# Substitutions in a minibinder against a Rotaria RING-type domain-containing protein

The target is a RING-type domain-containing protein from Rotaria.

Target sequence: MDLSNPTVRSYYIEFLRCAACSQNFEYENPLYHPITLPKCGHTMCKQCINIMGGQKECPQDQVSFENTPIDQLPTNYPLLMMIYRSSEVNI

Starting minibinder: SKERRAELLESLIDLVDAVKNDPEKAIQQFSAVLTNAVDLMEEKGLSKRQRRIIEKGLDKIIELAEHLKKRGINLIPEGVEFAKALAKEIKSQ

This is the structural model for those sequences.
């Protein structure tokens, strides 16, 4: 696997983490499911979106997403399934 | 696996369609293609043919990202750099 390359490994690790809080996404807890922000494409956990309160914007690039209701923001299902498959392999 | 390879190819087709028809959907599909490529690359025992399929898919992603950028639509820069780094690593093998 090419994940031994430091640059590739760095990006792979960042796929697994919320752009806001840096916590790993989790399959079993819906609050930690990965949500793809519709305009910029960065991924945040649902919990961080819930607690933002004021202007909703991507913490990485400050692109606004406040016009999309939180229950209509798209779950990143491919990433969620990759997380599920990774946990299943360890069993 | 045949299933994961099919998922990568299907997501590439969906991305090409989104770039043509719905650029905001392309942002979401870009993440899906990268995730499917990583998922396939984690499989043990990939052949040179399978690695070449992944490489060509990543090259297509990079091409589409540049096309969208000219239209004022920026895909995640970190994802674009990831696709470039992964494709370069595959080519070095």
């Amino acid at each position: 696997m090419d994940l031994s390359n430091p640059t590739v490994r760095s990006y792979y690790i960042e796929f697994l983490r919320c752009a806001a809080c840096s916590q790993n996404f989790e399959y079993e807890n819906p609050l930690y499911h990965p949500i793809t922000l519709p305009k910029c494409g960065h991924t945040m956990c649902k919990q961080c979106i819930n607690i933002m309160g004021g202007q909703k914007e991507c913490p990485q690039d400050q692109v606004s997403f406040e016009n999309t209701p939180i229950d209509q923001l798209p779950t990143n299902y491919p990433l969620l399934m990759m997380i599920y498959r990774s946990s299943e392999v360890n069993i | 696996s045949k299933e994961r390879r099919a998922e990568l190819l299907e997501s590439l087709i969906d991305l090409v369609d989104a770039v043509k028809n719905d650029p905001e959907k392309a942002i979401q599909q870009f993440s899906a293609v990268l995730t499917n490529a990583v998922d396939l690359m984690e499989e043990k025992g990939l052949s040179k043919r399978q690695r070449r399929i992944i490489e060509k898919g990543l090259d297509k992603i990079i091409e589409l990202a540049e096309h969208l950028k000219k239209r004022g639509i920026n895909l995640i820069p970190e994802g674009v750099e990831f696709a470039k780094a992964l494709a370069k690593e595959i080519k070095s093998q």

All structures and statements about binding here come from computed models of the interface, and none has been checked by experiment.

## Step 1: Ser31Thr + Met41Ala

Ser31Thr + Met41Ala, both in helix 2, ranks higher than the start and becomes the running best. The starting binder cannot be placed reliably on the target, but now Ala41 lies against target Met1, their backbones hydrogen-bonded, and Thr31 grazes target Thr36, Gly41 and Asn76. Either substitution could be responsible.

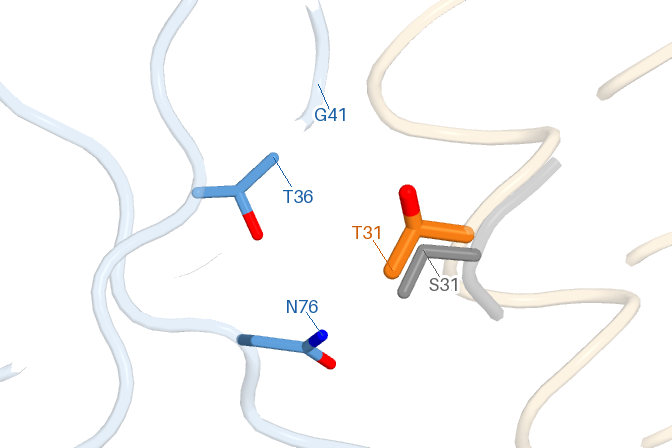
Ser31Thr beside target Thr36, Gly41 and Asn76, with the old side chain gray, the new one orange and target residues blue. The close-ups each come from a single predicted structure, whose polar contacts are dashed; some don't hold up in repeat predictions, and the text doesn't count them.

## Step 2: Leu75Phe + Glu89His

Computed binding goes down sharply with Leu75Phe + Glu89His, and the pair is dropped. In the running best, loop residue Leu75 brushes target Cys40, while Glu89 in helix 4 hydrogen-bonds to target Asn5 and rests against Val8. The variant has no dependable pose, so contacts cannot show which new ring is at fault.

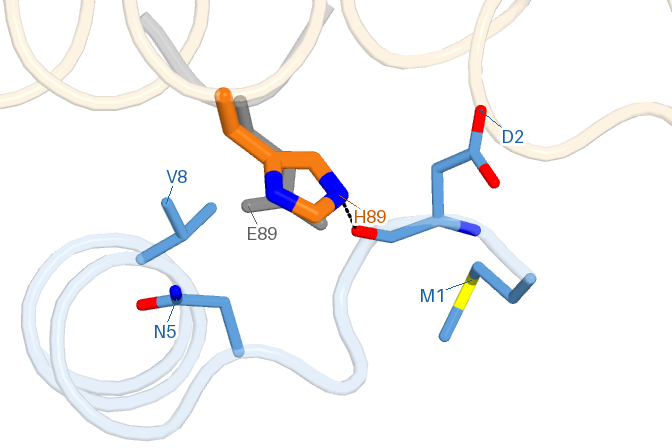
Glu89His with target Met1, Asp2, Asn5 and Val8.

## Step 3: Ala41Met + Leu68Gln

Ala41Met + Leu68Gln gives a poorer predicted binder and is not kept. Binder position 41 loses its backbone hydrogen bond and most of its contact with target Met1, and binder Glu43 and Leu46 also let go of that residue. Position 68, in helix 3, has no consistent target contact in either form, so any effect of the polar glutamine is probably indirect.

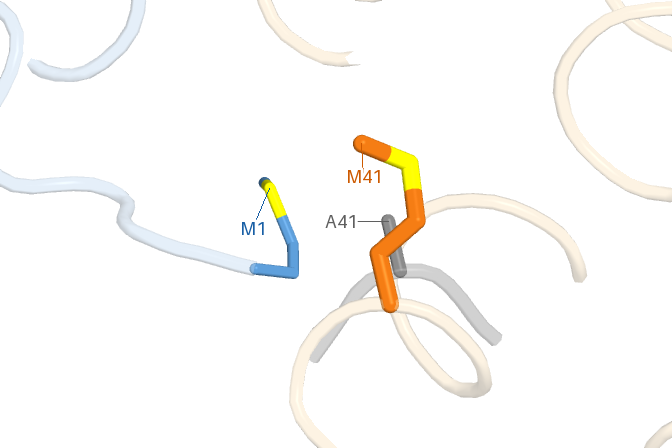
Ala41Met next to target Met1.

## Step 4: Thr35Tyr + Phe82Ile

With Thr35Tyr + Phe82Ile the design ranks far lower, leaving the running best unchanged. Thr35 in helix 2 sits among target Phe15, Pro78, Leu79 and Met82, and Phe82 in helix 4 meets target Tyr11, Tyr12 and Phe15. The variant cannot be placed with confidence. Tyrosine may be too bulky for the threonine site, or the β-branched isoleucine may fit poorly against the rings.

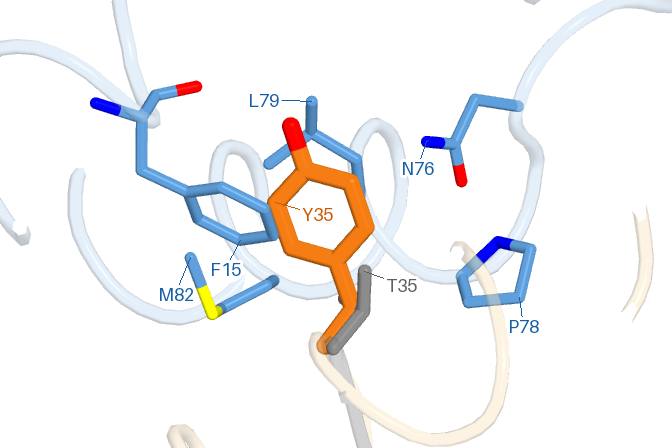
Thr35Tyr laid onto the earlier pose, among target Phe15, Pro78, Leu79 and Met82.

## Step 5: Asn74Gly + Glu78Lys + Glu89His

The Asn74Gly + Glu78Lys + Glu89His variant is expected to be a weaker binder and is set aside. The charge reversal in helix 4 trades a hydrogen bond to target His42 for glancing contacts, including one with the like-charged target Arg17, a plausible cost. Loop position 74 stays peripheral, and His89 preserves the glutamate's contacts with target Asn5 and Val8.

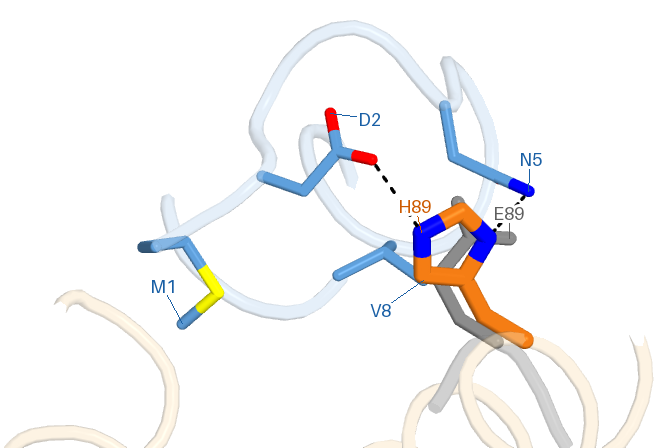
Glu89His near target Met1, Asp2, Asn5 and Val8.

## Step 6: Leu46Glu + Ile90Trp

Leu46Glu + Ile90Trp makes a much poorer predicted binder and is discarded. Leu46, in a loop, and Ile90, in helix 4, both lie against target Met1, whereas the variant has no reliable pose. A charge and a much larger ring may each be a poor replacement for aliphatic packing around methionine.

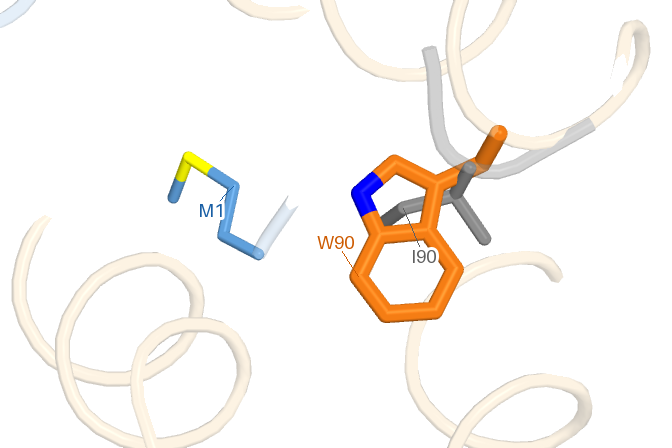
Ile90Trp beside target Met1.

## Step 7: Ile27Gln + Ile76Asp + Phe82Leu

Computed binding goes up with Ile27Gln + Ile76Asp + Phe82Leu, and all three are carried forward. Position 27 in helix 2 shifts from target Lys39 to Thr36. In the loop, Asp76 exchanges the isoleucine's packing against target Gly41 and His42 for contact with Phe15 and a hydrogen bond to Thr43, whose hydroxyl suits a carboxylate. Leu82 still reaches target Tyr11, Tyr12 and Phe15, and binder Thr31 gains a hydrogen bond to target Asn76. No single substitution can be credited.

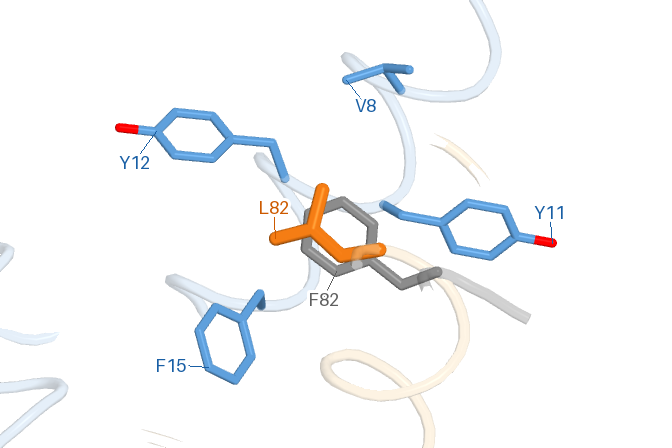
Phe82Leu with target Val8, Tyr11, Tyr12 and Phe15.

## Step 8: Gln27Leu + Leu82Phe

Gln27Leu + Leu82Phe ranks lower, so Gln27 and Leu82 stay. Leu27 contacts target Pro38 in place of Thr36, and Phe82 leaves target Phe15 while reaching Leu3 and Val8. Binder Val38 loses its packing against target Tyr12 and Met82, as does binder Thr31 against target Asn76, suggesting that helix 2 is less well seated.

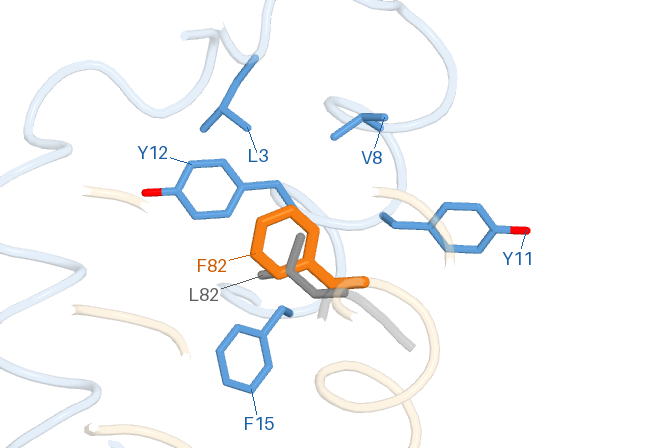
Leu82Phe among target Leu3, Val8, Tyr11, Tyr12 and Phe15.

## Step 9: Leu82Asp + Leu86Phe

A far weaker binder is expected from Leu82Asp + Leu86Phe, and neither is retained. No trustworthy pose remains. Aspartate would put a charge where Leu82 meets target Tyr11, Tyr12 and Phe15, probably at a high desolvation cost. The added bulk at position 86, where leucine only skims target Val8 from helix 4, may also contribute.

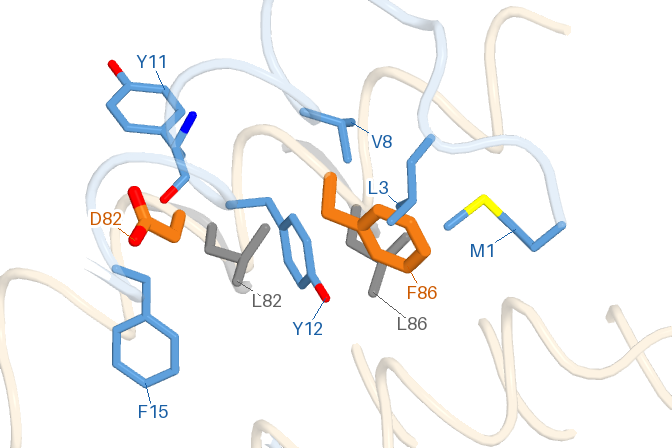
Leu82Asp + Leu86Phe laid onto the earlier pose, near target Val8, Tyr11, Tyr12 and Phe15.

## Step 10: Leu46Gln + Leu75Ser + Ala85Ile

Leu46Gln + Leu75Ser + Ala85Ile ranks much lower and is dropped. Beforehand, Leu46 rests against target Met1, Leu75 grazes target Cys40 and Gly41, and Ala85 in helix 4 meets target Val8. Afterwards the binder's placement is uncertain. Isoleucine may crowd the close approach of the helices, or the polar replacements may weaken loop packing.

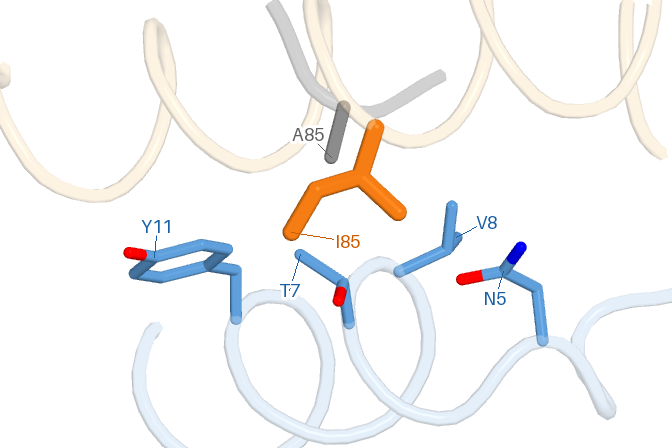
Ala85Ile laid onto the earlier pose, with target Asn5, Thr7, Val8 and Tyr11.

## Step 11: Gln28Ile + Leu75Phe

Gln28Ile + Leu75Phe yields a better predicted binder, the new running best. In helix 2, Gln28 hydrogen-bonds to the backbone of target Thr75 and Tyr77 and touches Pro78. Ile28 gives up those bonds but spreads across target Thr36, Pro74, Asn76 and Pro78, and the proline rings plausibly favor its nonpolar surface. Phe75, like the leucine, only brushes target Cys40 and Gly41, leaving its share unclear.

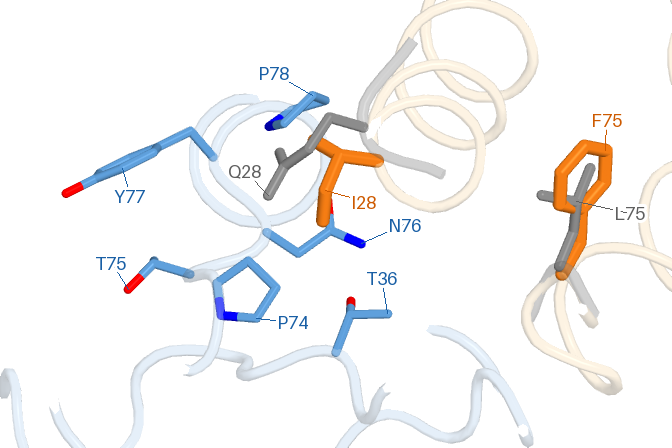
Gln28Ile + Leu75Phe with target Thr36 and Pro74 through Pro78.

## Step 12: Leu34Ile + Glu89Ala

Computed binding goes down with Leu34Ile + Glu89Ala, and the running best stands. Leu34 in helix 2 lies against target Phe15, which the differently branched isoleucine hardly reaches. Ala89 cannot make the glutamate's hydrogen bond to target Asn5. Either loss could explain the decline.

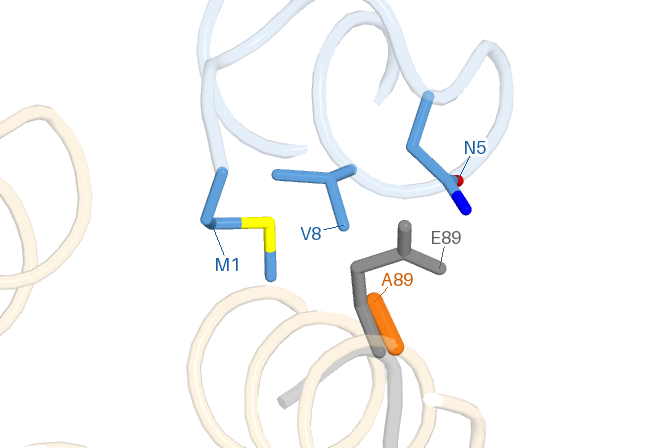
Glu89Ala near target Met1, Asn5 and Val8.

## Step 13: Val38Ile + Ala41Met + Asn74Arg

The design with Val38Ile + Ala41Met + Asn74Arg ranks higher and takes over as the running best. Position 38 in helix 2 moves from target Tyr12 to Met1 and Met82, suitable partners for a larger aliphatic group. Ala41 has by now almost lost target Met1, and Met41 restores both packing and the backbone hydrogen bond. Set against step 3, this suggests that methionine's effect depends on the accompanying residues. Arg74 keeps the asparagine's main-chain hydrogen bond with target Lys39 and its contact with Cys40.

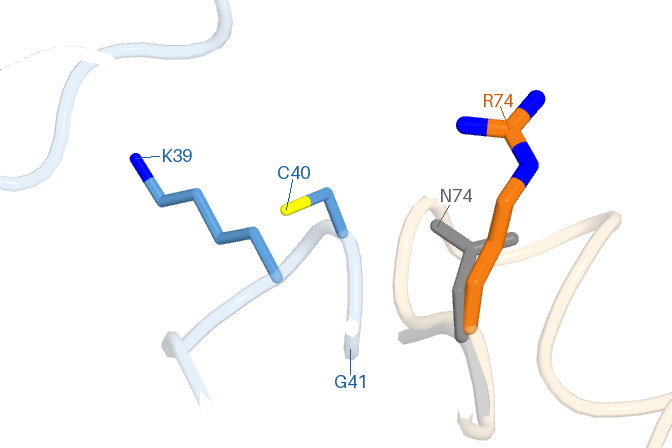
Asn74Arg beside target Lys39, Cys40 and Gly41.

## Step 14: Gly72Arg + Ile73Met + Phe75Met

The loop variant Gly72Arg + Ile73Met + Phe75Met is expected to bind more weakly and is not kept. Met73 loses most of the isoleucine's packing against target Lys39, and binder Gln27 loses its hydrogen bond to that lysine's backbone. Positions 72 and 75 remain marginal contacts, although Arg72 brings a possibly unfavorable positive charge near the lysine.

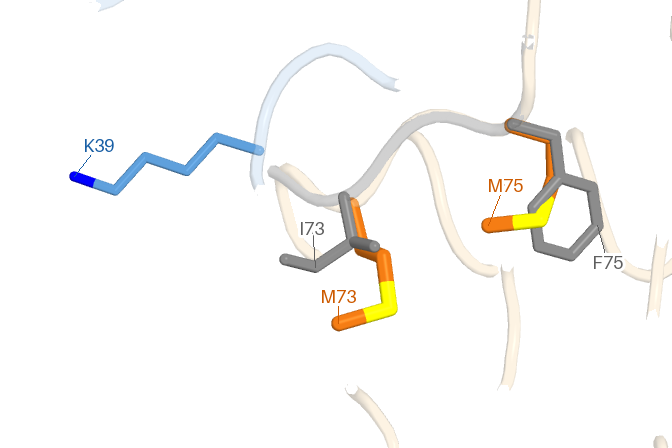
Ile73Met + Phe75Met with target Lys39.

## Step 15: Gly72Glu + Pro77Ser

Gly72Glu + Pro77Ser ranks lower and is set aside. Glu72 forms a salt bridge with target Lys39, which glycine hardly touches, and Ser77 in helix 4 replaces the proline's packing against target His42 with a hydrogen bond. These gains do not explain the result. They may be outweighed by losses elsewhere: binder Ile73 leaves target Lys39, and binder Gln27 and Glu89 lose hydrogen bonds to the backbone of target Leu37 and Asp2, respectively.

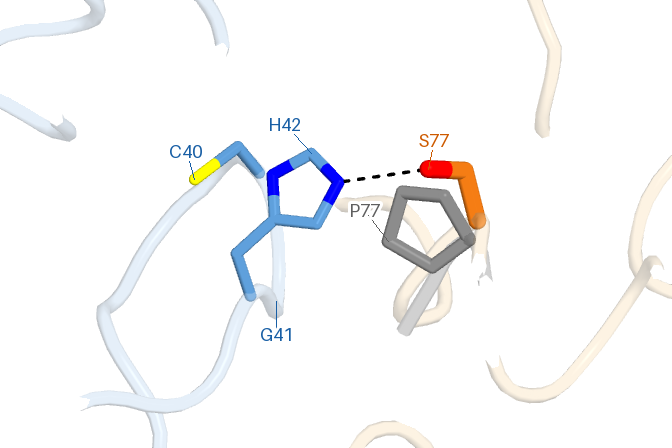
Pro77Ser next to target Cys40, Gly41 and His42.

## Step 16: Gln27Thr + Ile38Val + Arg74Asn

Computed binding falls steeply with Gln27Thr + Ile38Val + Arg74Asn, so none is adopted. Thr27 appears too short for the glutamine's hydrogen bonds to the backbone of target Leu37 and Lys39. Val38 loses target Met1 and only skims Met82. Asn74 still bonds to the backbone of target Lys39, but no longer through its own main chain. The drop may reflect these losses together.

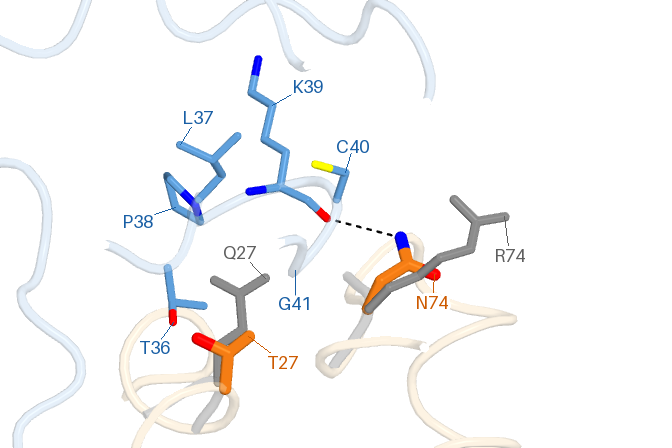
Gln27Thr + Arg74Asn along target Thr36 through Gly41.

## Step 17: Ile28Gln + Thr31Ser

The double reversion Ile28Gln + Thr31Ser is a poorer predicted binder and is dropped. Gln28 hydrogen-bonds to target Thr36 and the Thr75 backbone but lacks the isoleucine's broad packing. Ser31 keeps the hydrogen bond to target Asn76 and contact with Pro78, yet without the methyl group it loses target Phe15 and Leu79. Nonpolar coverage seems to matter more here than extra hydrogen bonds.

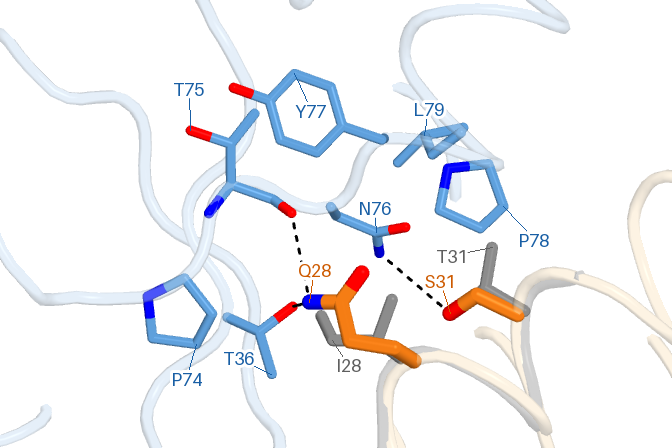
Ile28Gln + Thr31Ser with target Thr36 and Pro74 through Leu79.

## Step 18: Leu34Ala + Ile38Met + Gly79Asn

Leu34Ala + Ile38Met + Gly79Asn ranks far lower, and the running best is unchanged. The variant has no credible pose. Alanine removes the side chain that covers target Phe15, and asparagine adds bulk where Gly79 in helix 4 just reaches the same ring. Both could disturb that site, while Met38 may fit target Met1 and Met82 less well than isoleucine.

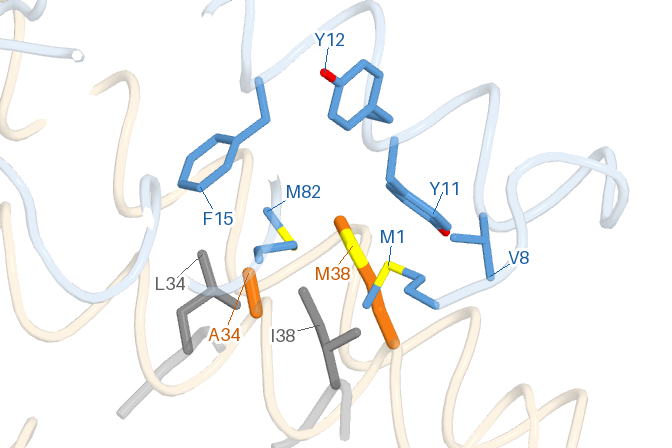
Leu34Ala + Ile38Met near target Met1, Tyr12, Phe15 and Met82.

## Step 19: Thr31Ile + Met41Gln

Thr31Ile + Met41Gln is expected to be a much weaker binder and is discarded. Ile31 touches the same target residues as threonine but has no hydroxyl to bond with target Asn76. Gln41 stays against target Met1 without the backbone hydrogen bond. These missing bonds may account for the drop, along with binder Gln27 losing its bond to target Leu37 and binder Asp76 leaving target Phe15.

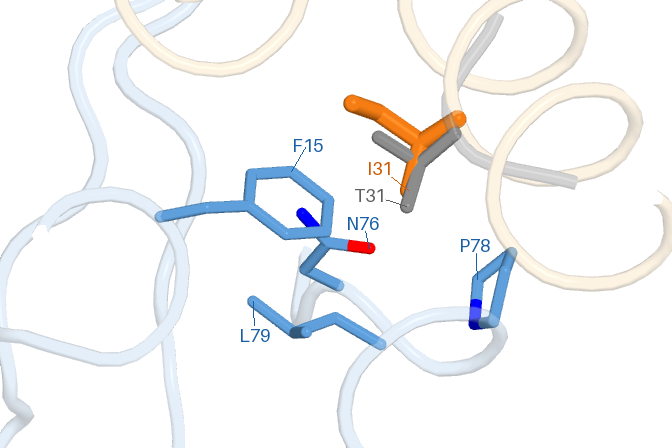
Thr31Ile among target Phe15, Asn76, Pro78 and Leu79.

## The final design and what the predictions favor

The overall best is the design from step 13, which ranks far higher than the start and has a confidently predicted interface. It carries Ile27Gln + Gln28Ile + Ser31Thr + Val38Ile + Asn74Arg + Leu75Phe + Ile76Asp + Phe82Leu, with position 41 back at methionine.

Final sequence: SKERRAELLESLIDLVDAVKNDPEKAQIQFTAVLTNAIDLMEEKGLSKRQRRIIEKGLDKIIELAEHLKKRGIRFDPEGVELAKALAKEIKSQ

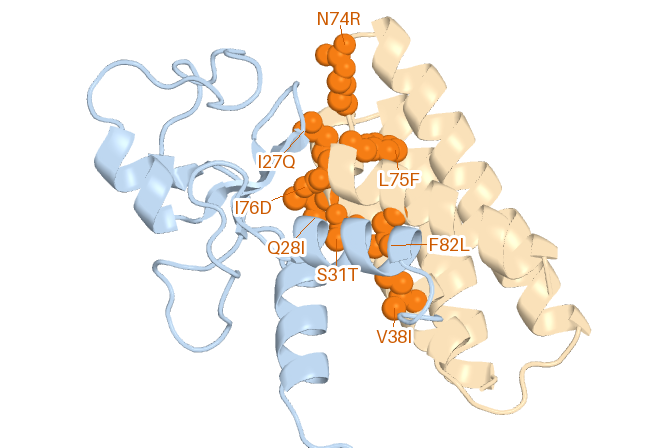
The final complex, with the target pale blue, the binder pale orange and side chains that differ from the start as orange spheres.

Because substitutions come in groups, preferences at single positions are inferences. The predictions favor medium-sized aliphatic side chains on helices 2 and 4: binder Leu34 against target Phe15, binder Leu82 against target Tyr11, Tyr12 and Phe15, binder Ile28 across target Pro74 and Pro78, and binder Ile38 against target Met1 and Met82. Position 31 appears best served by threonine, which combines nonpolar packing with a hydrogen bond to target Asn76.

Around this core, the favored design places specific hydrogen bonds. Binder Gln27 reaches the backbone of target Leu37 and Lys39, binder Asp76 pairs with target Thr43, and the main chains of binder Met41 and Arg74 bond to target Met1 and Lys39, respectively. Binder Ile73 and Pro77 add packing against target Lys39 and His42.

The predictions disfavor variants that add bulk at binder positions 35, 79, 85 or 90, put charge at the nonpolar positions 46 or 82, shorten the side chains at 27 or 34, or remove the hydroxyl at 31. A new salt bridge or hydrogen bond does not ensure better computed binding when existing packing is lost alongside it.